What a Minibinder Needs Against an Rrf2 Family Regulator

The target is an Rrf2 family transcriptional regulator from a Planctomycetota bacterium.

Target sequence: MKIKQATAYALHATMYMVRHMTQLPATVKTIARAESIPSKYLAKIFRQLAGAGLIRAASPRGKGYIFARDPEDISILEIFEAIEGGPLFDDCFMRHCQCGGTPENCGIYSAWREAMSKVTDHLAATNLVTAAWDHLPHRFDELPSNA

Starting binder: PTRAERQLAHYREELRWLERKRPEAQRKIARYKRLVRELAASGDPDIADELEDLRSDLANMQQNGRWTLRQVERLERLV

Folding the sequences together gives this model.
Amino acid sequence: MKIKQATAYALHATMYMVRHMTQLPATVKTIARAESIPSKYLAKIFRQLAGAGLIRAASPRGKGYIFARDPEDISILEIFEAIEGGPLFDDCFMRHCQCGGTPENCGIYSAWREAMSKVTDHLAATNLVTAAWDHLPHRFDELPSNA
Amino acid sequence: PTRAERQLAHYREELRWLERKRPEAQRKIARYKRLVRELAASGDPDIADELEDLRSDLANMQQNGRWTLRQVERLERLV
């Protein structure tokens, strides 16, 4: 199972946006500096998130990004799938068999799918607001404030 | 302090910052509205574009403020 580093960066950046809602729109440069993410890499990630309808540019003249939907209604699963390019964990890792990977044909596949659906159900049940505060550092005074 | 208490303190500070910034945004909009009116015969598109951006910025500020207030109200019921 391989989750892209870009997915971790996307989660960090969007959780930063949740913690700093009153300071949005925020530029890629501002967020990249705050979260120690390479700026060009974050720009690509934000284009993917915008393409998925999760964020949007606040103005065509480059004023930064805001959420396109209420972050209480954005699941972390949606962030994962926007960056990973589709549904997570939807294939069978036992690819040497000709069984077709169905519950009727394979108990291992059935156990795998059941376990993975629990993972995706938990990701879908966690919104960005909950995630932003559960992932926070121990010290809130480390959160930047723009003057 | 509990997690909820830290969140509440954080979002209260965010609202105080917003209340300091909103009048500045409103004054800037009023100034640009006057400029658009006074320069209407010149047709300067940069002034009109900037006014539209300032209105969008204020709208975003107000929307984000309402969202933040909802978080404060929710958290106040938990603490």
């Amino acid at each position: 199972m391989k989750i892209k580093q870009a997915t971790a960066y996307a989660l960090h950046a969007t959780m930063y946006m949740v913690r700093h809602m009153t300071q949005l729109p925020a530029t890629v440069k501002t967020i990249a500096r705050a979260e120690s993410i390479p700026s060009k890499y974050l720009a690509k990630i934000f284009r993917q998130l915008a393409g998925a309808g999760l964020i949007r540019a606040a103005s065509p003249r480059g004023k930064g990004y805001i959420f396109a939907r209420d972050p209480e209604d954005i699941s972390i699963l949606e962030i994962f799938e926007a960056i990973e390019g589709g549904p997570l964990f939807d294939d069978c890792f036992m690819r040497h068999c000709q069984c077709g990977g169905t519950p009727e044909n394979c108990g291992i596949y059935s156990a795998w799918r059941e376990a993975m659906s629990k993972v995706t159900d938990h990701l879908a049940a966690t919104n960005l607001v909950t995630a932003a505060w559960d992932h926070l550092p121990h010290r809130f005074d480390e959160l930047p404030s723009n003057a | 302090p509990t997690r909820a208490e830290r969140q509440l303190a954080h979002y209260r500070e965010e609202l105080r910052w917003l209340e300091r910034k909103r009048p500045e945004a409103q004054r800037k909009i009023a100034r640009y509205k006057r400029l658009v009116r006074e320069l209407a015969a010149s047709g300067d598109p940069d002034i009109a574009d900037e006014l539209e951006d300032l209105r969008s910025d204020l709208a975003n500020m107000q929307q984000n403020g309402r969202w933040t207030l909802r978080q404060v109200e929710r958290l106040e019921r938990l603490v």

All structures and binding changes here are computed predictions, not measurements.

In which direction does Y11F+D49E+R70M push the binding of our template, for now the starting binder? Its Tyr11 hydrogen-bonds to the target's Val18 backbone and Trp133, Asp49's backbone bonds to target Arg61, and Arg70 forms a salt bridge with target Asp70. The prediction moves downward, with no reliable pose. Losing both the tyrosine hydroxyl and the arginine charge may explain it.

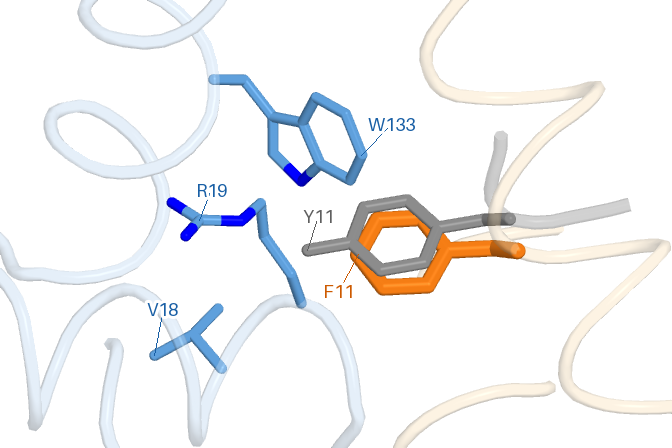
Y11F near target Val18, Arg19 and Trp133, with the old side chain gray, the new one orange and target residues blue. These views use one predicted model apiece and draw its polar contacts as dashes; the text counts only contacts that most of the models share.

How would binding shift with K21R+D49H+N64E? Binder Lys21 has no steady contact and Asp49 meets target Arg61, while Asn64 rests on target Met21 and hydrogen-bonds to the backbone of Met21 and Leu24. Predicted binding weakens sharply, and the pose becomes uncertain. A longer, charged glutamate may fit poorly against that backbone.

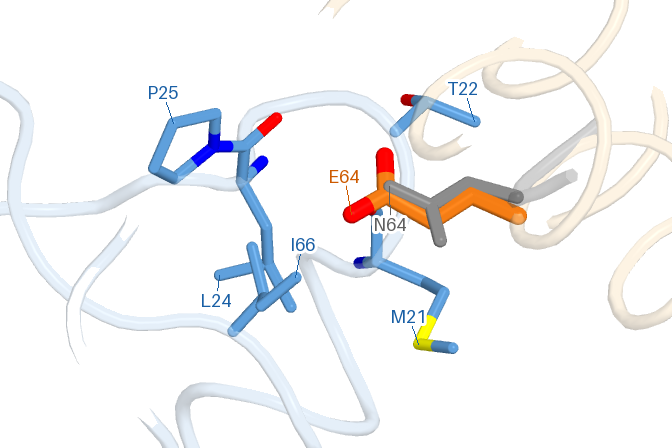
N64E near target Met21, Thr22 and Leu24.

Weaker or stronger: the binder with H10K+W17Y+W67Q? Its His10 touches target Arg19 and Trp133, and Trp17 lies on target Thr22 and Gln23. Trp67 covers target Met21, Pro71 and Val129 and hydrogen-bonds to Asp70. Much weaker, says the prediction, with no dependable placement. Glutamine probably cannot cover that nonpolar patch, though the other edits may contribute.

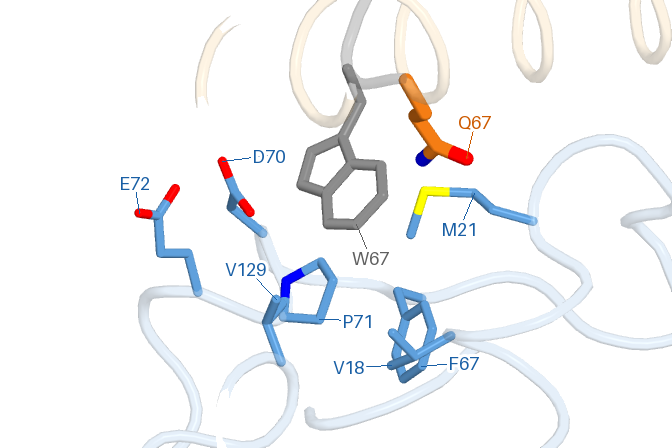
W67Q near target Met21, Asp70, Pro71 and Val129.

Does K21N+N64Y make a better or a worse binder? Of the two old residues, only Asn64 holds the target, at Met21 and Leu24. The variant is predicted to be far worse and finds no convincing pose. A bulky ring may not fit where the small amide sat.

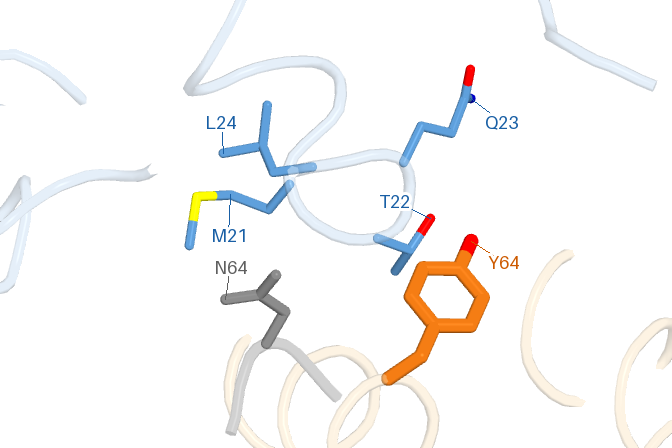
N64Y, laid onto the template's pose, near target Met21 and Leu24.

Which way does E14K+R74N move binding? Binder Glu14 hydrogen-bonds to target Thr22, backbone included, and Gln23, while Arg74 only grazes target Glu72 and Val129. Predicted binding falls steeply, leaving the placement unresolved. Lysine cannot accept hydrogen bonds as a carboxylate does, making E14K the likelier cause.

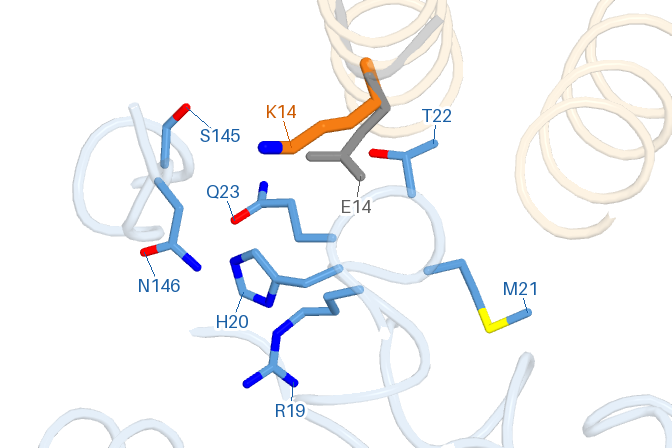
E14K, laid onto the template's pose, near target Thr22 and Gln23.

What happens if the binder takes on E50D+N64V? Its Glu50 forms a salt bridge with target Arg61, and Asn64 bonds to the target's backbone. Binding would likely weaken, and no trustworthy pose emerges. Aspartate has less reach and valine's side chain cannot hydrogen-bond, so either could be responsible.

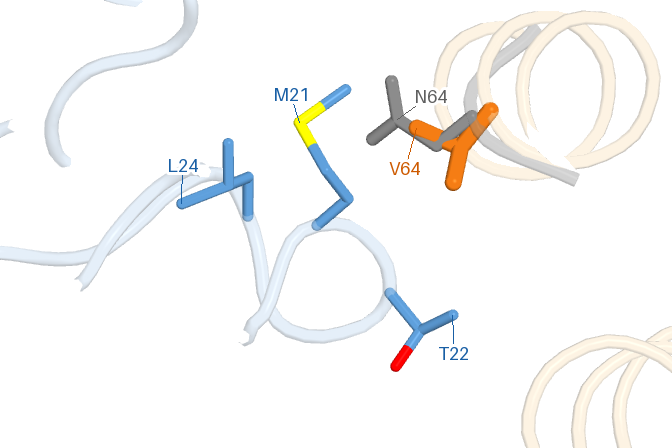
N64V near target Met21, Thr22 and Leu24.

Is the binder weaker or stronger with W67L+T68I+Q71R? Its Trp67 covers the target's Met21 patch, Thr68 rests on target Thr22, and Gln71 hydrogen-bonds to target Glu72. It is predicted to be weaker, with an uncertain pose. Leucine is nonpolar but lacks tryptophan's breadth and ring NH, which may matter here.

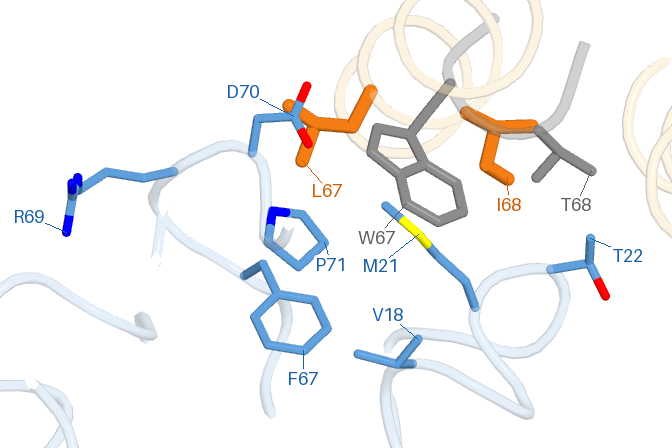
W67L+T68I near target Met21, Thr22, Asp70 and Pro71.

Would K21E+T68F leave the binder better or worse? Its Lys21 makes no lasting contact, and Thr68 sits against target Thr22. Worse, by the prediction, and without a settled pose. Phenylalanine may crowd Thr22, although the charge reversal could also count.

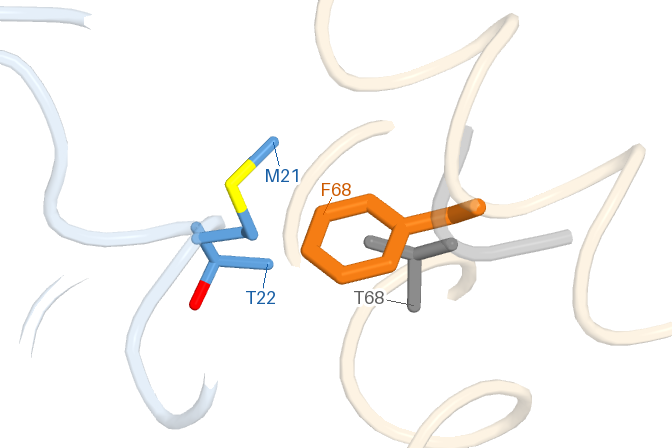
T68F near target Met21 and Thr22.

In which direction does W17Y+S56A push binding? Binder Trp17 lies on target Thr22 and Gln23, and Ser56 just brushes target Ala58. Predicted binding goes upward, and this variant becomes the template. Tyr17 keeps both contacts, Ala56 has no steady partner, and binder Glu14 gains a hydrogen bond to the target's Met21 backbone. The smaller ring may let Glu14 settle in, but neither edit is tested alone.

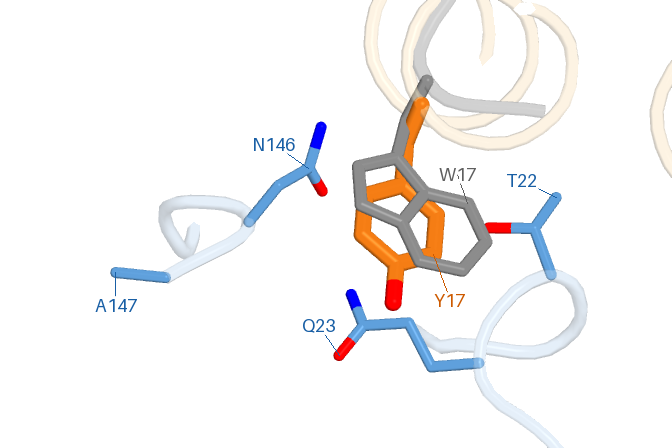
W17Y near target Thr22 and Gln23.

How would binding respond to E14V+N64D? Binder Glu14 now hydrogen-bonds to target Met21, Thr22 and Gln23, and Asn64 bonds to the Met21 backbone. It would probably weaken greatly, with no credible pose. Valine drops the carboxylate and aspartate drops the amide's hydrogen-bond donor, so both contact points may suffer.

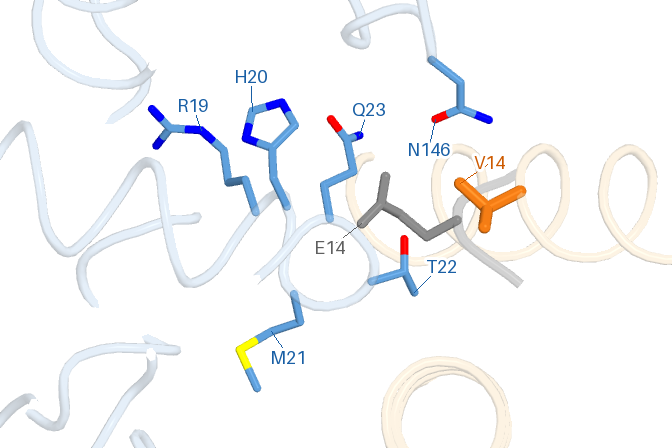
E14V, laid onto the template's pose, near target Met21, Thr22 and Gln23.

Weaker or stronger: the binder with L39N+D49N? Its Leu39 has no steady target contact, and Asp49 leans on target Arg61. Much stronger in the prediction, so both edits enter the template. Asn49 adds a hydrogen bond to Arg61, binder Ala56's neighbor one turn along, Asn60, packs against target Ile66, and binder Glu50 loses a salt bridge to target Lys63. A neutral amide may sit better among the binder's nearby acids, though Asn39, still without contacts, could help indirectly.

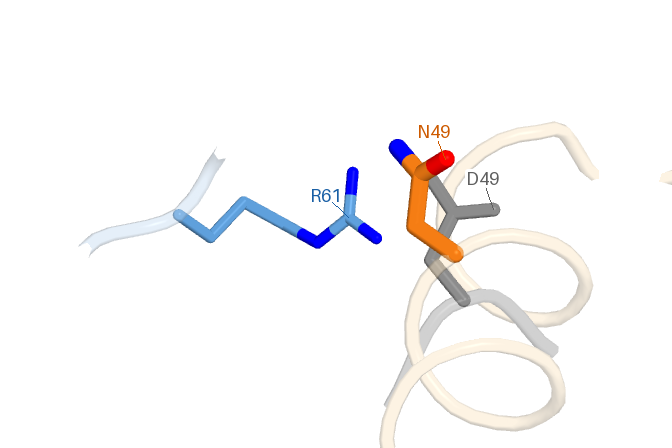
D49N beside target Arg61.

Does R3P+L58Y yield a better or a worse binder? Its Arg3 forms a salt bridge with target Asp134, while Leu58 has no regular partner on the target. A worse binder is predicted. Neither new residue holds the target, so the lost salt bridge is a plausible cause, and proline may also disturb the first helix.

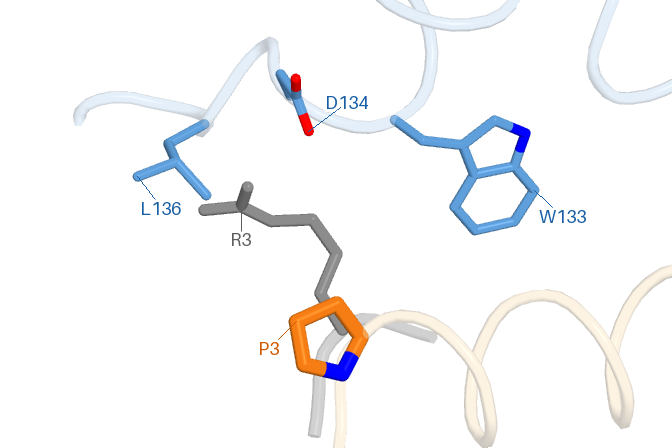
R3P near target Trp133 and Asp134.

Where does L18A+G65A send binding? Binder Leu18 packs against target Thr22, and Gly65 makes no steady contact. Downward, according to the prediction. Ala18 still reaches Thr22, and binder Gln71 loses its bond to target Glu72 while a few contacts form elsewhere. The contacts give no clear explanation, though alanine offers less packing surface than leucine.

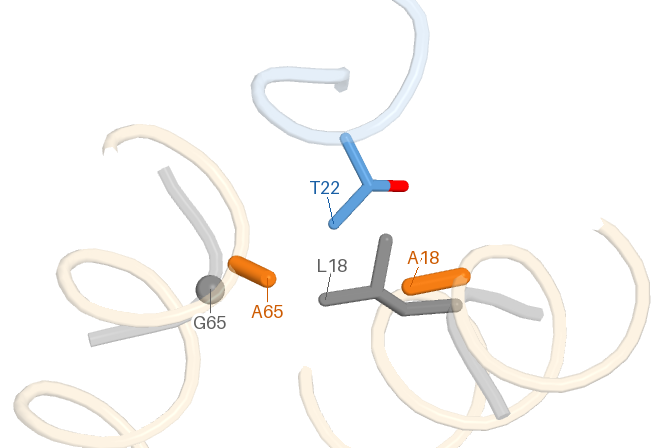
L18A+G65A near target Thr22.

How would binding shift with I47L+N60A? Binder Ile47 has no steady target contact, and Asn60 rests on target Ile66. It would probably stay about the same, and the template is unchanged. Leu47 makes no contact either, while Ala60 touches target Pro25 as well as Ile66. A methyl group seems to be enough between these nonpolar residues.

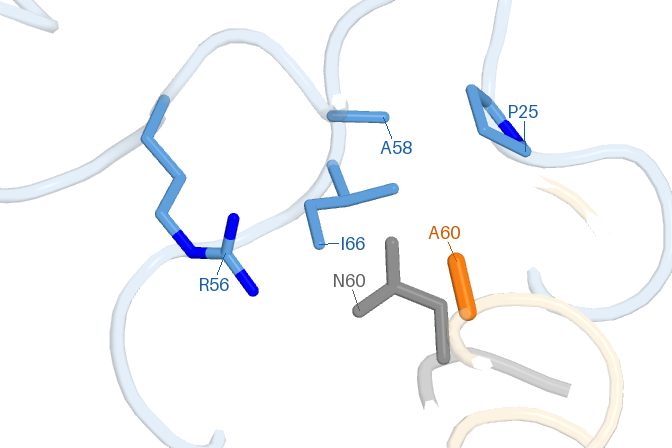
N60A near target Pro25 and Ile66.

Does the binder come out weaker or stronger with R3L+N60M+W67V? Its Arg3 pairs with target Asp134, Asn60 meets target Ile66, and Trp67 covers the target's Met21 patch. Far weaker is the prediction, with no reliable pose. Removing a salt bridge and a broad ring together probably costs too much, and methionine may be too long.

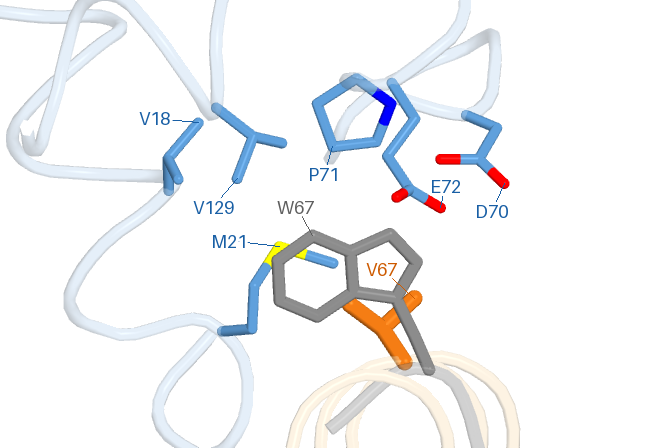
W67V, laid onto the template's pose, near target Met21, Pro71 and Val129.

Is the binder better or worse for E14G+N49Y? Its Glu14 grips the target from His20 to Gln23, and Asn49 hydrogen-bonds to target Arg61. It is predicted to be far worse. Gly14 hardly reaches Thr22, Tyr49 has no steady contact, and binder Glu52 loses its salt bridge to Arg61. Two separate attachment points loosen, which likely explains the size of the drop.

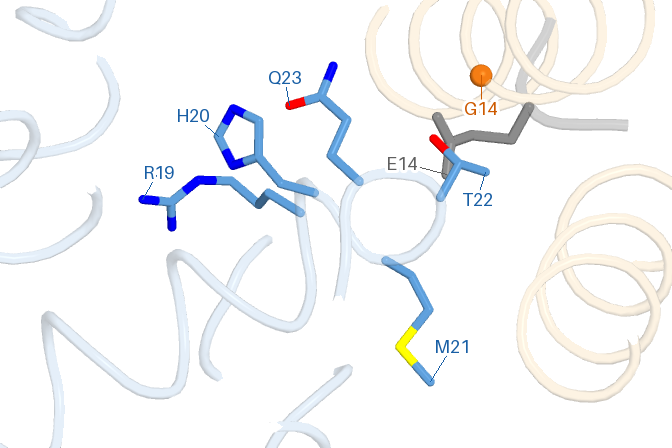
E14G near target His20, Met21, Thr22 and Gln23.

In which direction does E14H+N60I push binding? Binder Glu14 bonds to target Met21, Thr22 and Gln23, and Asn60 touches target Ile66. Predicted binding drops sharply, and the pose is uncertain. Histidine is polar but probably cannot reproduce the carboxylate's several bonds, and branched isoleucine may add crowding.

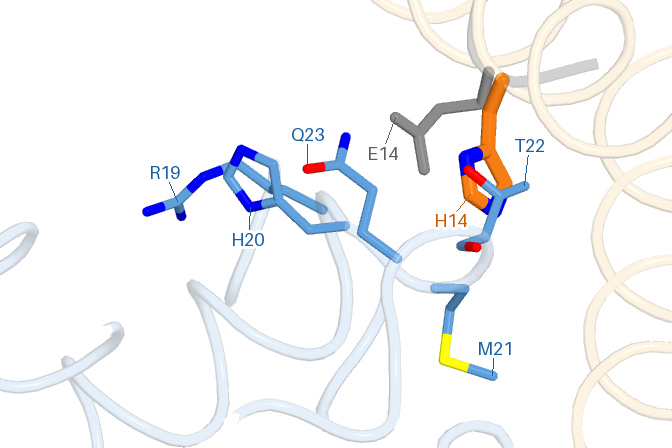
E14H, laid onto the template's pose, near target Met21, Thr22 and Gln23.

What would I47L+R55Q+N60A do to binding? Binder Ile47 and Arg55 have no lasting target contacts, and Asn60 lies against target Ile66. Binding would probably strengthen, and this variant becomes the template. Ala60 again touches Pro25 and Ile66, while binder Arg70 and Gln71 lose their bonds to target Glu72. Since I47L+N60A alone changed little, R55Q appears to make the difference in this setting. Gln55 has no steady contact, so the reason is unclear, though removing a positive charge may ease the approach to target Arg61.

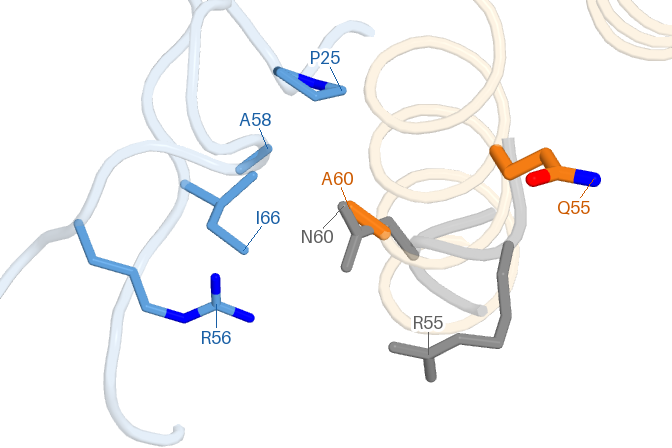
N60A and R55Q with target Pro25, Arg56, Ala58 and Ile66.

Weaker or stronger: the binder with H10Y+E14S+N64F? Its His10 touches target Arg19 and Trp133, Glu14 holds the stretch around target Thr22, and Asn64 rests on target Met21. Much weaker, the prediction says, with no dependable pose. Serine is probably too short to stand in for glutamate, and the two larger rings may crowd their neighbors.

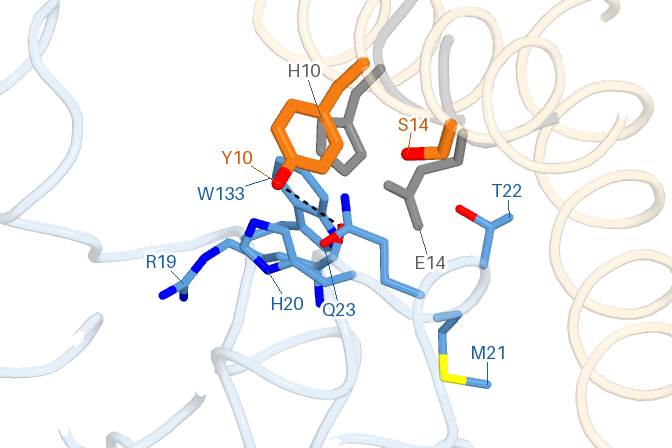
E14S and H10Y near target Arg19, Thr22, Gln23 and Trp133.

The best design overall carries W17Y+L39N+I47L+D49N+R55Q+S56A+N60A. It has a confidently modelled interface and is predicted to bind far better than the starting binder.

Final binder: PTRAERQLAHYREELRYLERKRPEAQRKIARYKRLVRENAASGDPDLANELEDLQADLAAMQQNGRWTLRQVERLERLV

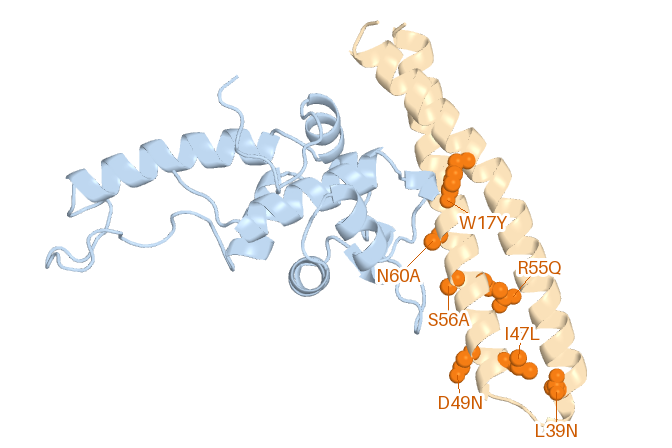
The final complex, with the target pale blue, the binder pale orange and side chains that differ from the start as orange spheres.

What does this target want? On the binder's first helix, the predictions favor glutamate at 14, hydrogen-bonding to target Met21, Thr22 and Gln23, with Tyr17 and Leu18 packing on Thr22. They also favor keeping His10 and Tyr11 against target Trp133 and the backbone of Val18 and Arg19, and Arg3 opposite target Asp134.

On the second helix, they favor a broad tryptophan at 67 over target Met21, Pro71 and Val129, compact polar residues at 64 and 68, and Arg70 opposite target Asp70. Target Arg61 is best met by the binder's neutral Asn49 alongside acidic Glu52 and Asp53. A small alanine suffices at binder position 60, and glutamine is preferred to arginine at 55.

The predictions argue against replacing binder Glu14, Asn64 or Trp67, since every variant that does so fares worse, and against bulky side chains at 49, 60 or 68. Because the edits always come in groups, these preferences are inferences from recurring patterns.